Designing a nanobody against archaeal MoaE

A tryptophan on a strand of the archaeal molybdenum cofactor biosynthesis protein MoaE lies at the heart of the site explored here, among helices, loops and more aromatic side chains. Our binder is a nanobody that meets this surface mainly through its CDR2 loop. All structures and binding effects are computed estimates and would need confirming by experiment.

Target: MGVHIRVVDENLDSNKLRRHIEEEGCGSIVSFVGLTRGVDEGNKVKRLEFDAWEEKLPEVLTKIANDAVSRFQVKSIVIAHRIGSVDPSQEIVCIHVGSTHRKEGFIACSWLIDELKKQAPLWKKEIRDDGEYWKSGLG

Starting nanobody: QVQLVESGGGLVQAGGSLRLSCAASGSISSPASAGWYRQAPGKQRELVAAITVLGFTKYADSVKGRFTLSRDNAKNTVYLQMNSLKPEDTAVYYCNVEDGEEYWGQGTQVTVSS

Modelled complex:
């Protein structure tokens, strides 16, 4: 089983999560770490809030990861995403891809980010000094 | 070039119903993520309802149970069925579609009278 999915309402530690990659046969790990910036449209962002179909989100992320394994022949995938409240500069999402060679790892990682944004039952609200705003996308 | 055309807005008495349509023209992935937003005078645009590629939905608390978002992939059209309308639902309603790019419609006015 080369896929590890975490959906949590607590701080992520992308370096620690990387340990779930099954390194046997991997010559590459490609990683993406999504962060929160503290300003949007000139306004201070106090925090983000993520709403989700909490029981369906892990299922969707697992499906996306399994599709990536099949499509790109990568060996191991970690996807972790926050739900609930996320403070500025905290890690929102991380993706790690273990693969034999680097090329398929980069392709899979990019594809995984795009498919997560398209398919995940997950929405982002910005809590700013001027109000609260559900964003049209995940960024 | 993708264009979004909203229709179905108008004047309706409180308690009434309206159905908004948002039709996409041009080349767009089907299905796509879509949503409806509204903006009353002097207020910021707020989310009303959204739907993901896989059909998962989110509704604003103020409209849950009254509004239903649906889509017809064959027509590249997203609908918002608005029942039990209240004066506070009065706003310009905008549709949004995301398909790698973000697209917005021109807006359609909904006015709910007492």
């Amino acid at each position: 089983m080369g896929v590890h999915i975490r959906v949590v309402d607590e701080n992520l530690d992308s370096n620690k999560l990387r340990r779930h990659i099954e390194e046997e046969g991997c010559g590459s790990i490609v990683s993406f770490v999504g962060l929160t910036r503290g300003v949007d449209e000139g306004n201070k962002v106090k925090r983000l809030e993520f709403d989700a179909w909490e029981e369906k989100l892990p299922e969707v992320l697992t499906k996306i990861a399994n599709d990536a394994v099949s499509r790109f022949q990568v060996k191991s995938i970690v996807i972790a995403h926050r739900i609930g409240s996320v403070d500025p500069s905290q890690e929102i999402v991380c993706i790690h891809v273990g693969s034999t060679h680097r090329k398929e790892g980069f392709i899979a990682c990019s594809w995984l980010i795009d498919e997560l944004k398209k398919q995940a039952p997950l929405w982002k609200k910005e809590i700013r000094d001027d109000g609260e705003y559900w964003k049209s996308g995940l960024g | 070039q993708v264009q979004l055309v909203e229709s179905g807005g108008g004047l309706v008495q409180a308690g009434g119903s309206l159905r908004l349509s948002c039709a996409a023209s041009g080349s767009i992935s089907s299905p796509a993520s879509a949503g409806w937003y509204r903006q009353a005078p002097g207020k910021q645009r707020e989310l009303v309802a959204a739907i993901t590629v896989l059909g998962f939905t989110k509704y604003a608390d103020s409209v849950k149970g009254r509004f239903t978002l649906s889509r017809d992939n064959a027509k590249n059209t997203v609908y918002l069925q608005m029942n039990s309308l209240k004066p506070e639902d009065t706003a310009v309603y905008y549709c949004n579609v995301e398909d790698g790019e973000e697209y917005w419609g021109q807006g359609t006015q909904v006015t709910v009278s007492s």

That tryptophan is the target's Trp123. Residues are numbered sequentially along each chain, without an antibody numbering scheme, and every mutation is in the binder.

1. S33N changes a CDR1 serine that only grazes the target's Lys118. As a result, predicted affinity rises, and the mutation is kept. Asn33 hydrogen bonds to the backbone of the target's Lys117, probably because its amide reaches farther than a hydroxyl. That seems to outweigh a lost backbone hydrogen bond between the binder's Val53 and the target's Lys118.

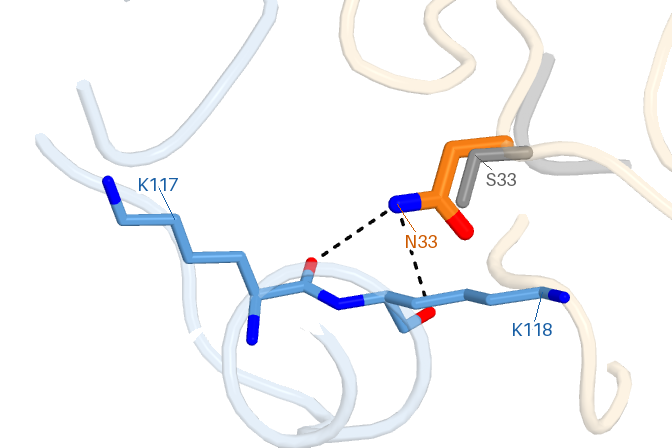
S33N beside the target's Lys117 and Lys118, with the old side chain gray, the new one orange and target residues blue. Only one of the repeated predictions is pictured each time, with dashes for its possible hydrogen bonds; some don't hold up in repeat predictions, and the text doesn't count them.

2. K58F replaces a CDR2 lysine that forms a salt bridge with the target's Asp51 and lies against its Trp123 and Trp134. The modelled interaction loses strength against the best design so far, so Lys58 stays. Phenylalanine touches all three residues but cannot pair with the acid, a plausible cost. Contacts also shift elsewhere, including the loss of a hydrogen bond from the binder's Glu102 to the target's Ser136.

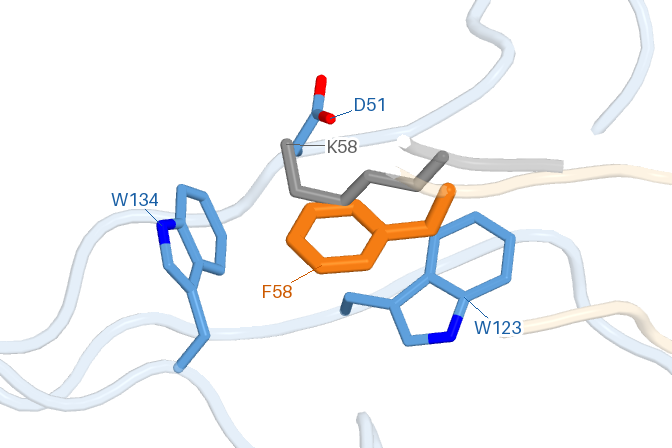
K58F with the target's Asp51, Trp123 and Trp134.

3. F56Q swaps out a CDR2 ring nestled among the target's Trp53, Lys56, Val60 and Pro121. This variant is predicted to be a much weaker binder and is dropped. It has no reliable placement on the target, but a flexible, polar glutamine is presumably a poor substitute in such a greasy patch.

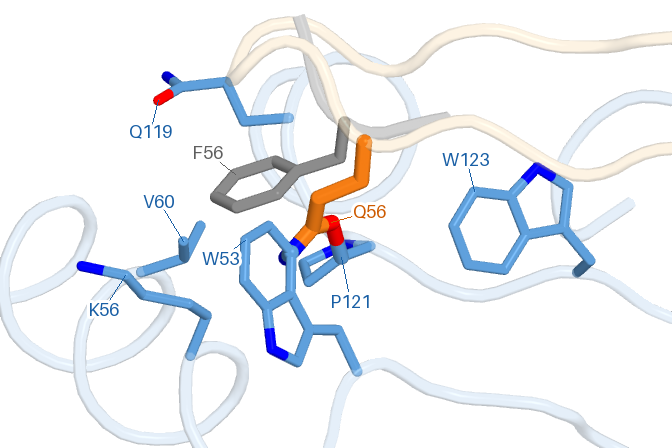
F56Q among target residues including Trp53, Lys56, Val60 and Pro121.

4. K58L puts leucine in place of the lysine that pairs with the target's Asp51 and touches Trp123 and Trp134. What it produces is far weaker predicted binding, and it is discarded. The modelled complex is too uncertain to read contacts from, though losing the charge pair may contribute.

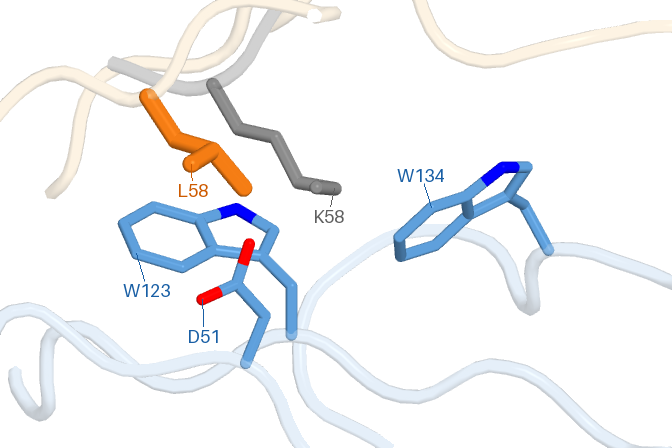
K58L near the target's Asp51, Trp123 and Trp134.

5. N96V alters a CDR3 asparagine that just brushes the target's Ser136. Grafting it onto the best design so far greatly loosens the predicted grip, so Asn96 remains. Valine brushes Ser136 too, while the binder's Glu102 loses its hydrogen bond to that serine and its Val53 regains the backbone bond to the target's Lys118. These small shifts don't explain so large a drop.

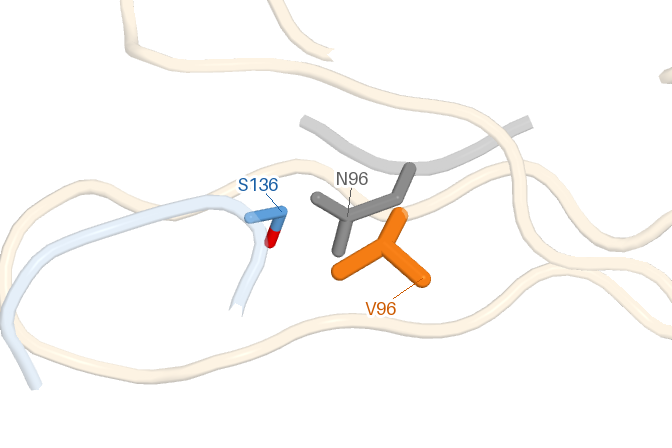
N96V next to the target's Ser136.

6. S29V changes a CDR1 serine with no lasting contact with the target. With it, the computed hold is essentially unchanged, and the mutation is not carried forward. Valine makes no lasting contact either, which likely explains the indifference.

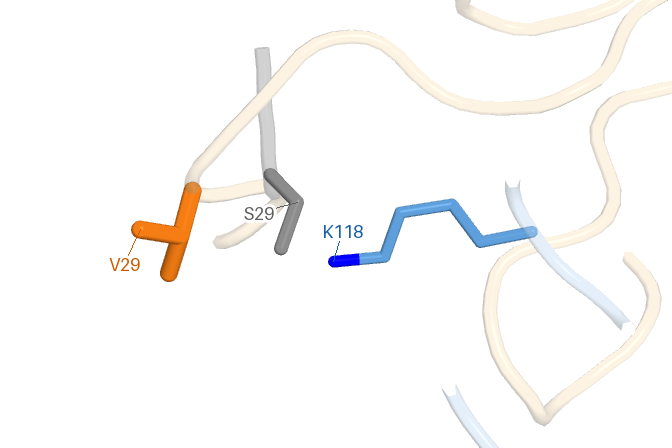
S29V shown with the target's Lys118.

7. T52N replaces a CDR2 threonine resting on the target's Trp123. Predicted affinity increases, and Asn52 joins Asn33 in the best design so far. The new amide hydrogen bonds to the backbone of the target's Gln119 and Ala120, where a helix gives way to a loop. Helix ends often leave backbone groups available for bonding, which probably suits asparagine. The binder's Asn33, meanwhile, trades its bond to the target's Lys117 backbone for one to Lys118.

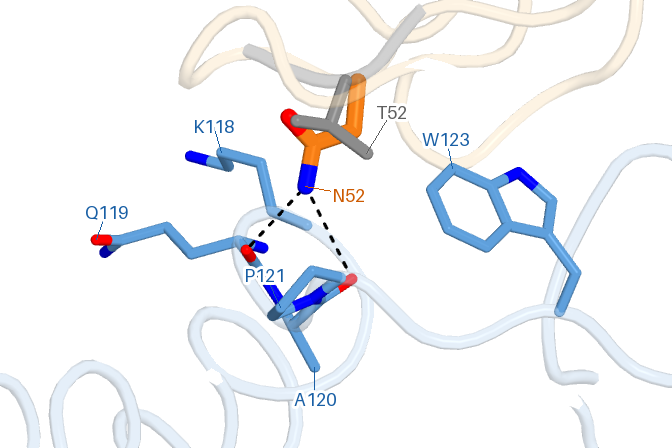
T52N with the target's Lys118, Gln119, Ala120, Pro121 and Trp123.

8. T57N changes a CDR2 threonine whose backbone hydrogen bonds to the target's Trp53. The modelled interaction keeps about the same strength, and Thr57 stays. Asparagine preserves the bond, as one might expect of a contact made by the main chain.

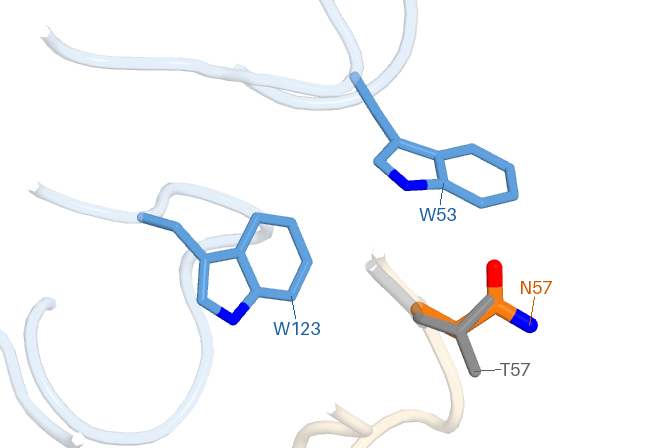
T57N beside the target's Trp53 and Trp123.

9. K58L returns, now with Asn52 present, again removing the lysine that contacts the target's Asp51, Trp123 and Trp134. The variant is a weaker predicted binder than the best design so far and is set aside. This time leucine can be seen touching all three residues, without the salt bridge. Its nonpolar contact apparently fails to repay that loss.

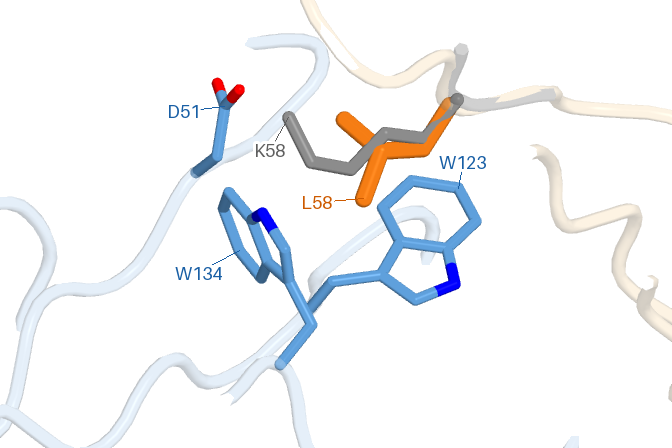
K58L with the target's Asp51, Trp123 and Trp134.

10. A50T, V53I and F56D arrive together in CDR2. Ala50 touches the target's Trp123, Val53 its Lys118 and Gln119, and Phe56 the patch around its Trp53. Together they produce weaker predicted binding, and none is kept. Thr50 hydrogen bonds to the backbone of the target's Ser136, Ile53 adds a backbone bond to its Lys118, and Asp56 forms a salt bridge with its Lys56. However, position 56 no longer touches the target's Trp53 or Val60, and the binder's Thr57, Leu54 and Asn33 each lose a contact. Lost nonpolar packing may outweigh the new polar bonds, though no single mutation can be blamed.

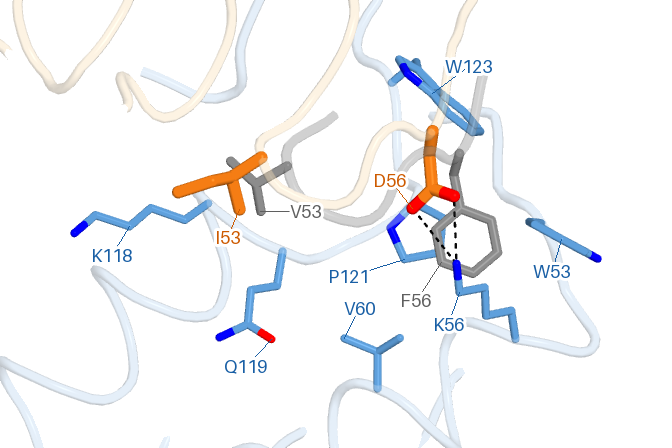
F56D and V53I with target residues including Trp53, Lys56, Val60, Lys118 and Gln119.

11. N52M, L54F and K58R change the asparagine bonded to the target's backbone, a leucine touching its Val60 and Gln119, and the lysine paired with its Asp51. Adding them loosens the predicted grip sharply, and all are discarded. No trustworthy complex emerges. Methionine cannot make the amide's hydrogen bonds, and three larger side chains may crowd CDR2, but their effects can't be separated.

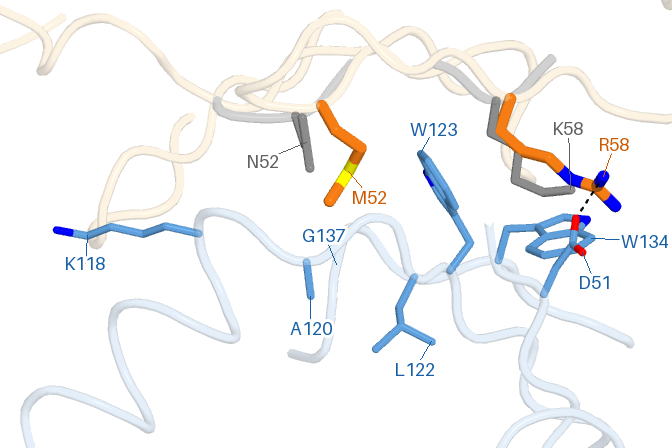
K58R and N52M with target residues including Asp51, Ala120, Trp123 and Trp134.

12. F56N puts a small amide in place of the ring that meets the target's Trp53, Lys56, Val60 and Pro121. The computed hold becomes far looser, so Phe56 stays. The binder's position is again uncertain, but as with glutamine, the likely problem is a polar group where the target offers nonpolar surface.

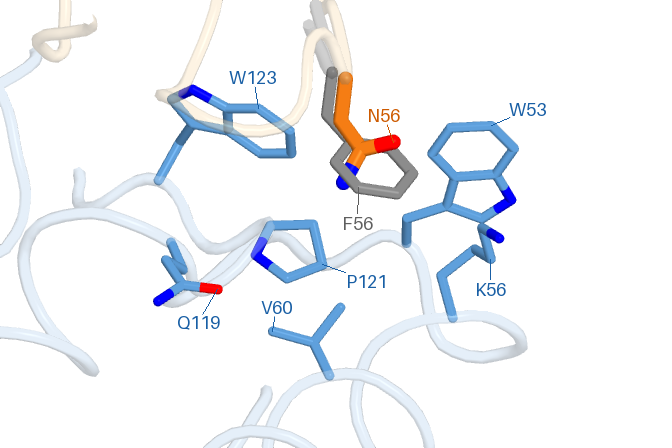
F56N among target residues including Trp53, Lys56, Val60 and Pro121.

13. F56D, T57I and E102L replace that same ring, the neighboring threonine bonded to the target's Trp53, and the CDR3 glutamate bonded to its Ser136. Predicted affinity falls steeply, and the set is dropped. There is no dependable structure to inspect. Losing the ring is a reasonable suspect, although the other two mutations may contribute.

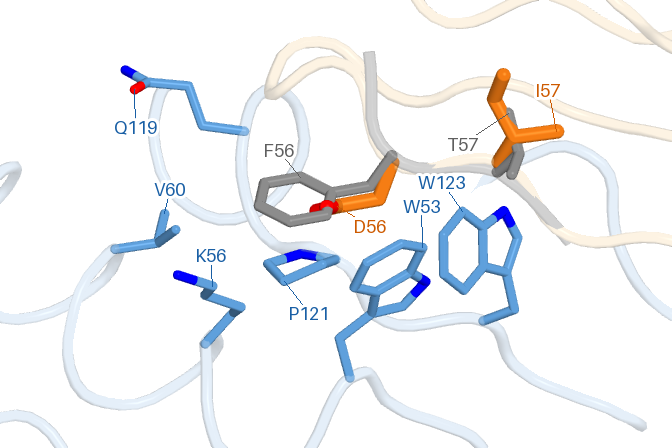
F56D and T57I, laid onto the earlier design's pose, near the target's Trp53, Lys56, Val60 and Pro121.

14. F56G, K58R and E102I alter the ring beside the target's Trp53, the lysine paired with its Asp51 and the glutamate bonded to its Ser136. The modelled interaction loses much of its strength, and none is retained. The binder cannot be placed with confidence. Glycine offers no side chain to cover the nonpolar patch, so this result says little about arginine or isoleucine individually.

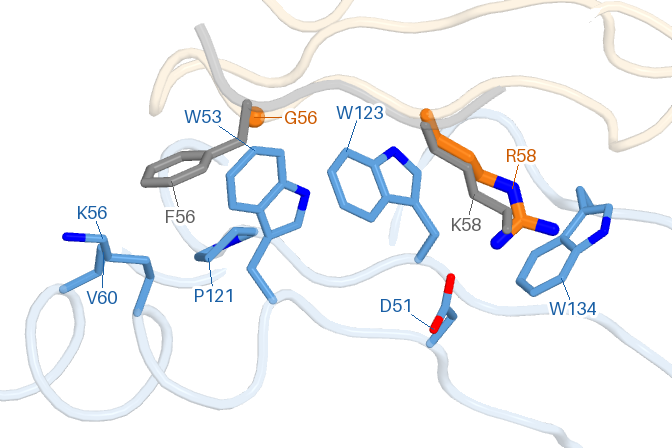
K58R and F56G, laid onto the earlier design's pose, with target residues including Asp51, Trp53, Trp123 and Trp134.

15. P31I, A32S and K58F change two CDR1 residues with no persistent target contact, plus the lysine that meets the target's Asp51, Trp123 and Trp134. This variant is a stronger predicted binder than the best design so far, and all three are kept. Ile31 stays clear of the target, Ser32 touches its Lys118, and Phe58 lies against both tryptophans. The binder's Asn33 returns to the target's Lys117 backbone, and its Tyr37 gains a hydrogen bond to the target's Ser136 as Glu102 loses one. K58F alone lowered predicted affinity earlier, so it may depend on the CDR1 changes or on Asn52. No one mutation can take the credit.

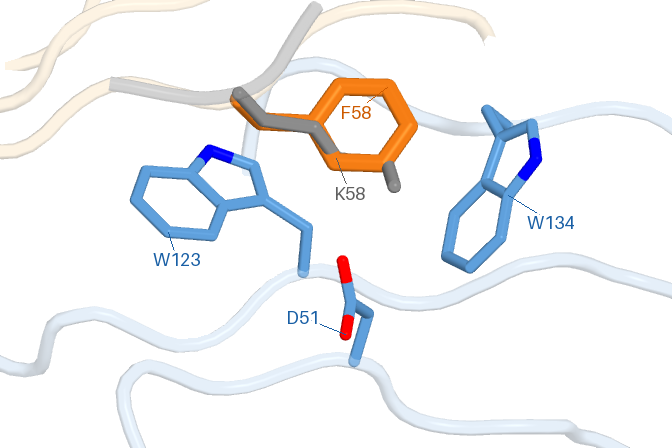
K58F with the target's Asp51, Trp123 and Trp134.

The best design overall carries P31I, A32S, S33N, T52N and K58F. It is predicted to bind far better than the starting nanobody, with a confidently modelled interface.

Final nanobody: QVQLVESGGGLVQAGGSLRLSCAASGSISSISNAGWYRQAPGKQRELVAAINVLGFTFYADSVKGRFTLSRDNAKNTVYLQMNSLKPEDTAVYYCNVEDGEEYWGQGTQVTVSS

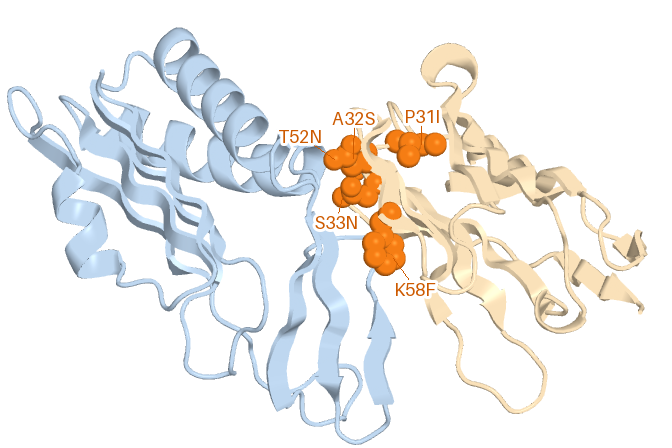
The final complex, with the target pale blue, the binder pale orange and side chains that differ from the start as orange spheres.

So what does MoaE want? The predictions favor a large nonpolar side chain at binder position 56, where phenylalanine covers the target's Trp53, Lys56, Val60 and Pro121, with the binder's Val53 and Leu54 packing nearby. They also favor asparagines at 33 and 52, whose amides reach the target's backbone between Lys117 and Ala120.

Binder position 58 depends on context. Lysine supplies a salt bridge to the target's Asp51, while phenylalanine against its Trp123 and Trp134 comes out ahead only alongside other changes. The framework's Tyr37, Gln44 and Leu47, together with Asn96, hold the target's stretch from Tyr133 to Ser136. Positions 29 and 57 each tolerate the one swap tested alone. The predictions argue against polar or tiny residues at 56, leucine at 58 and valine at 96.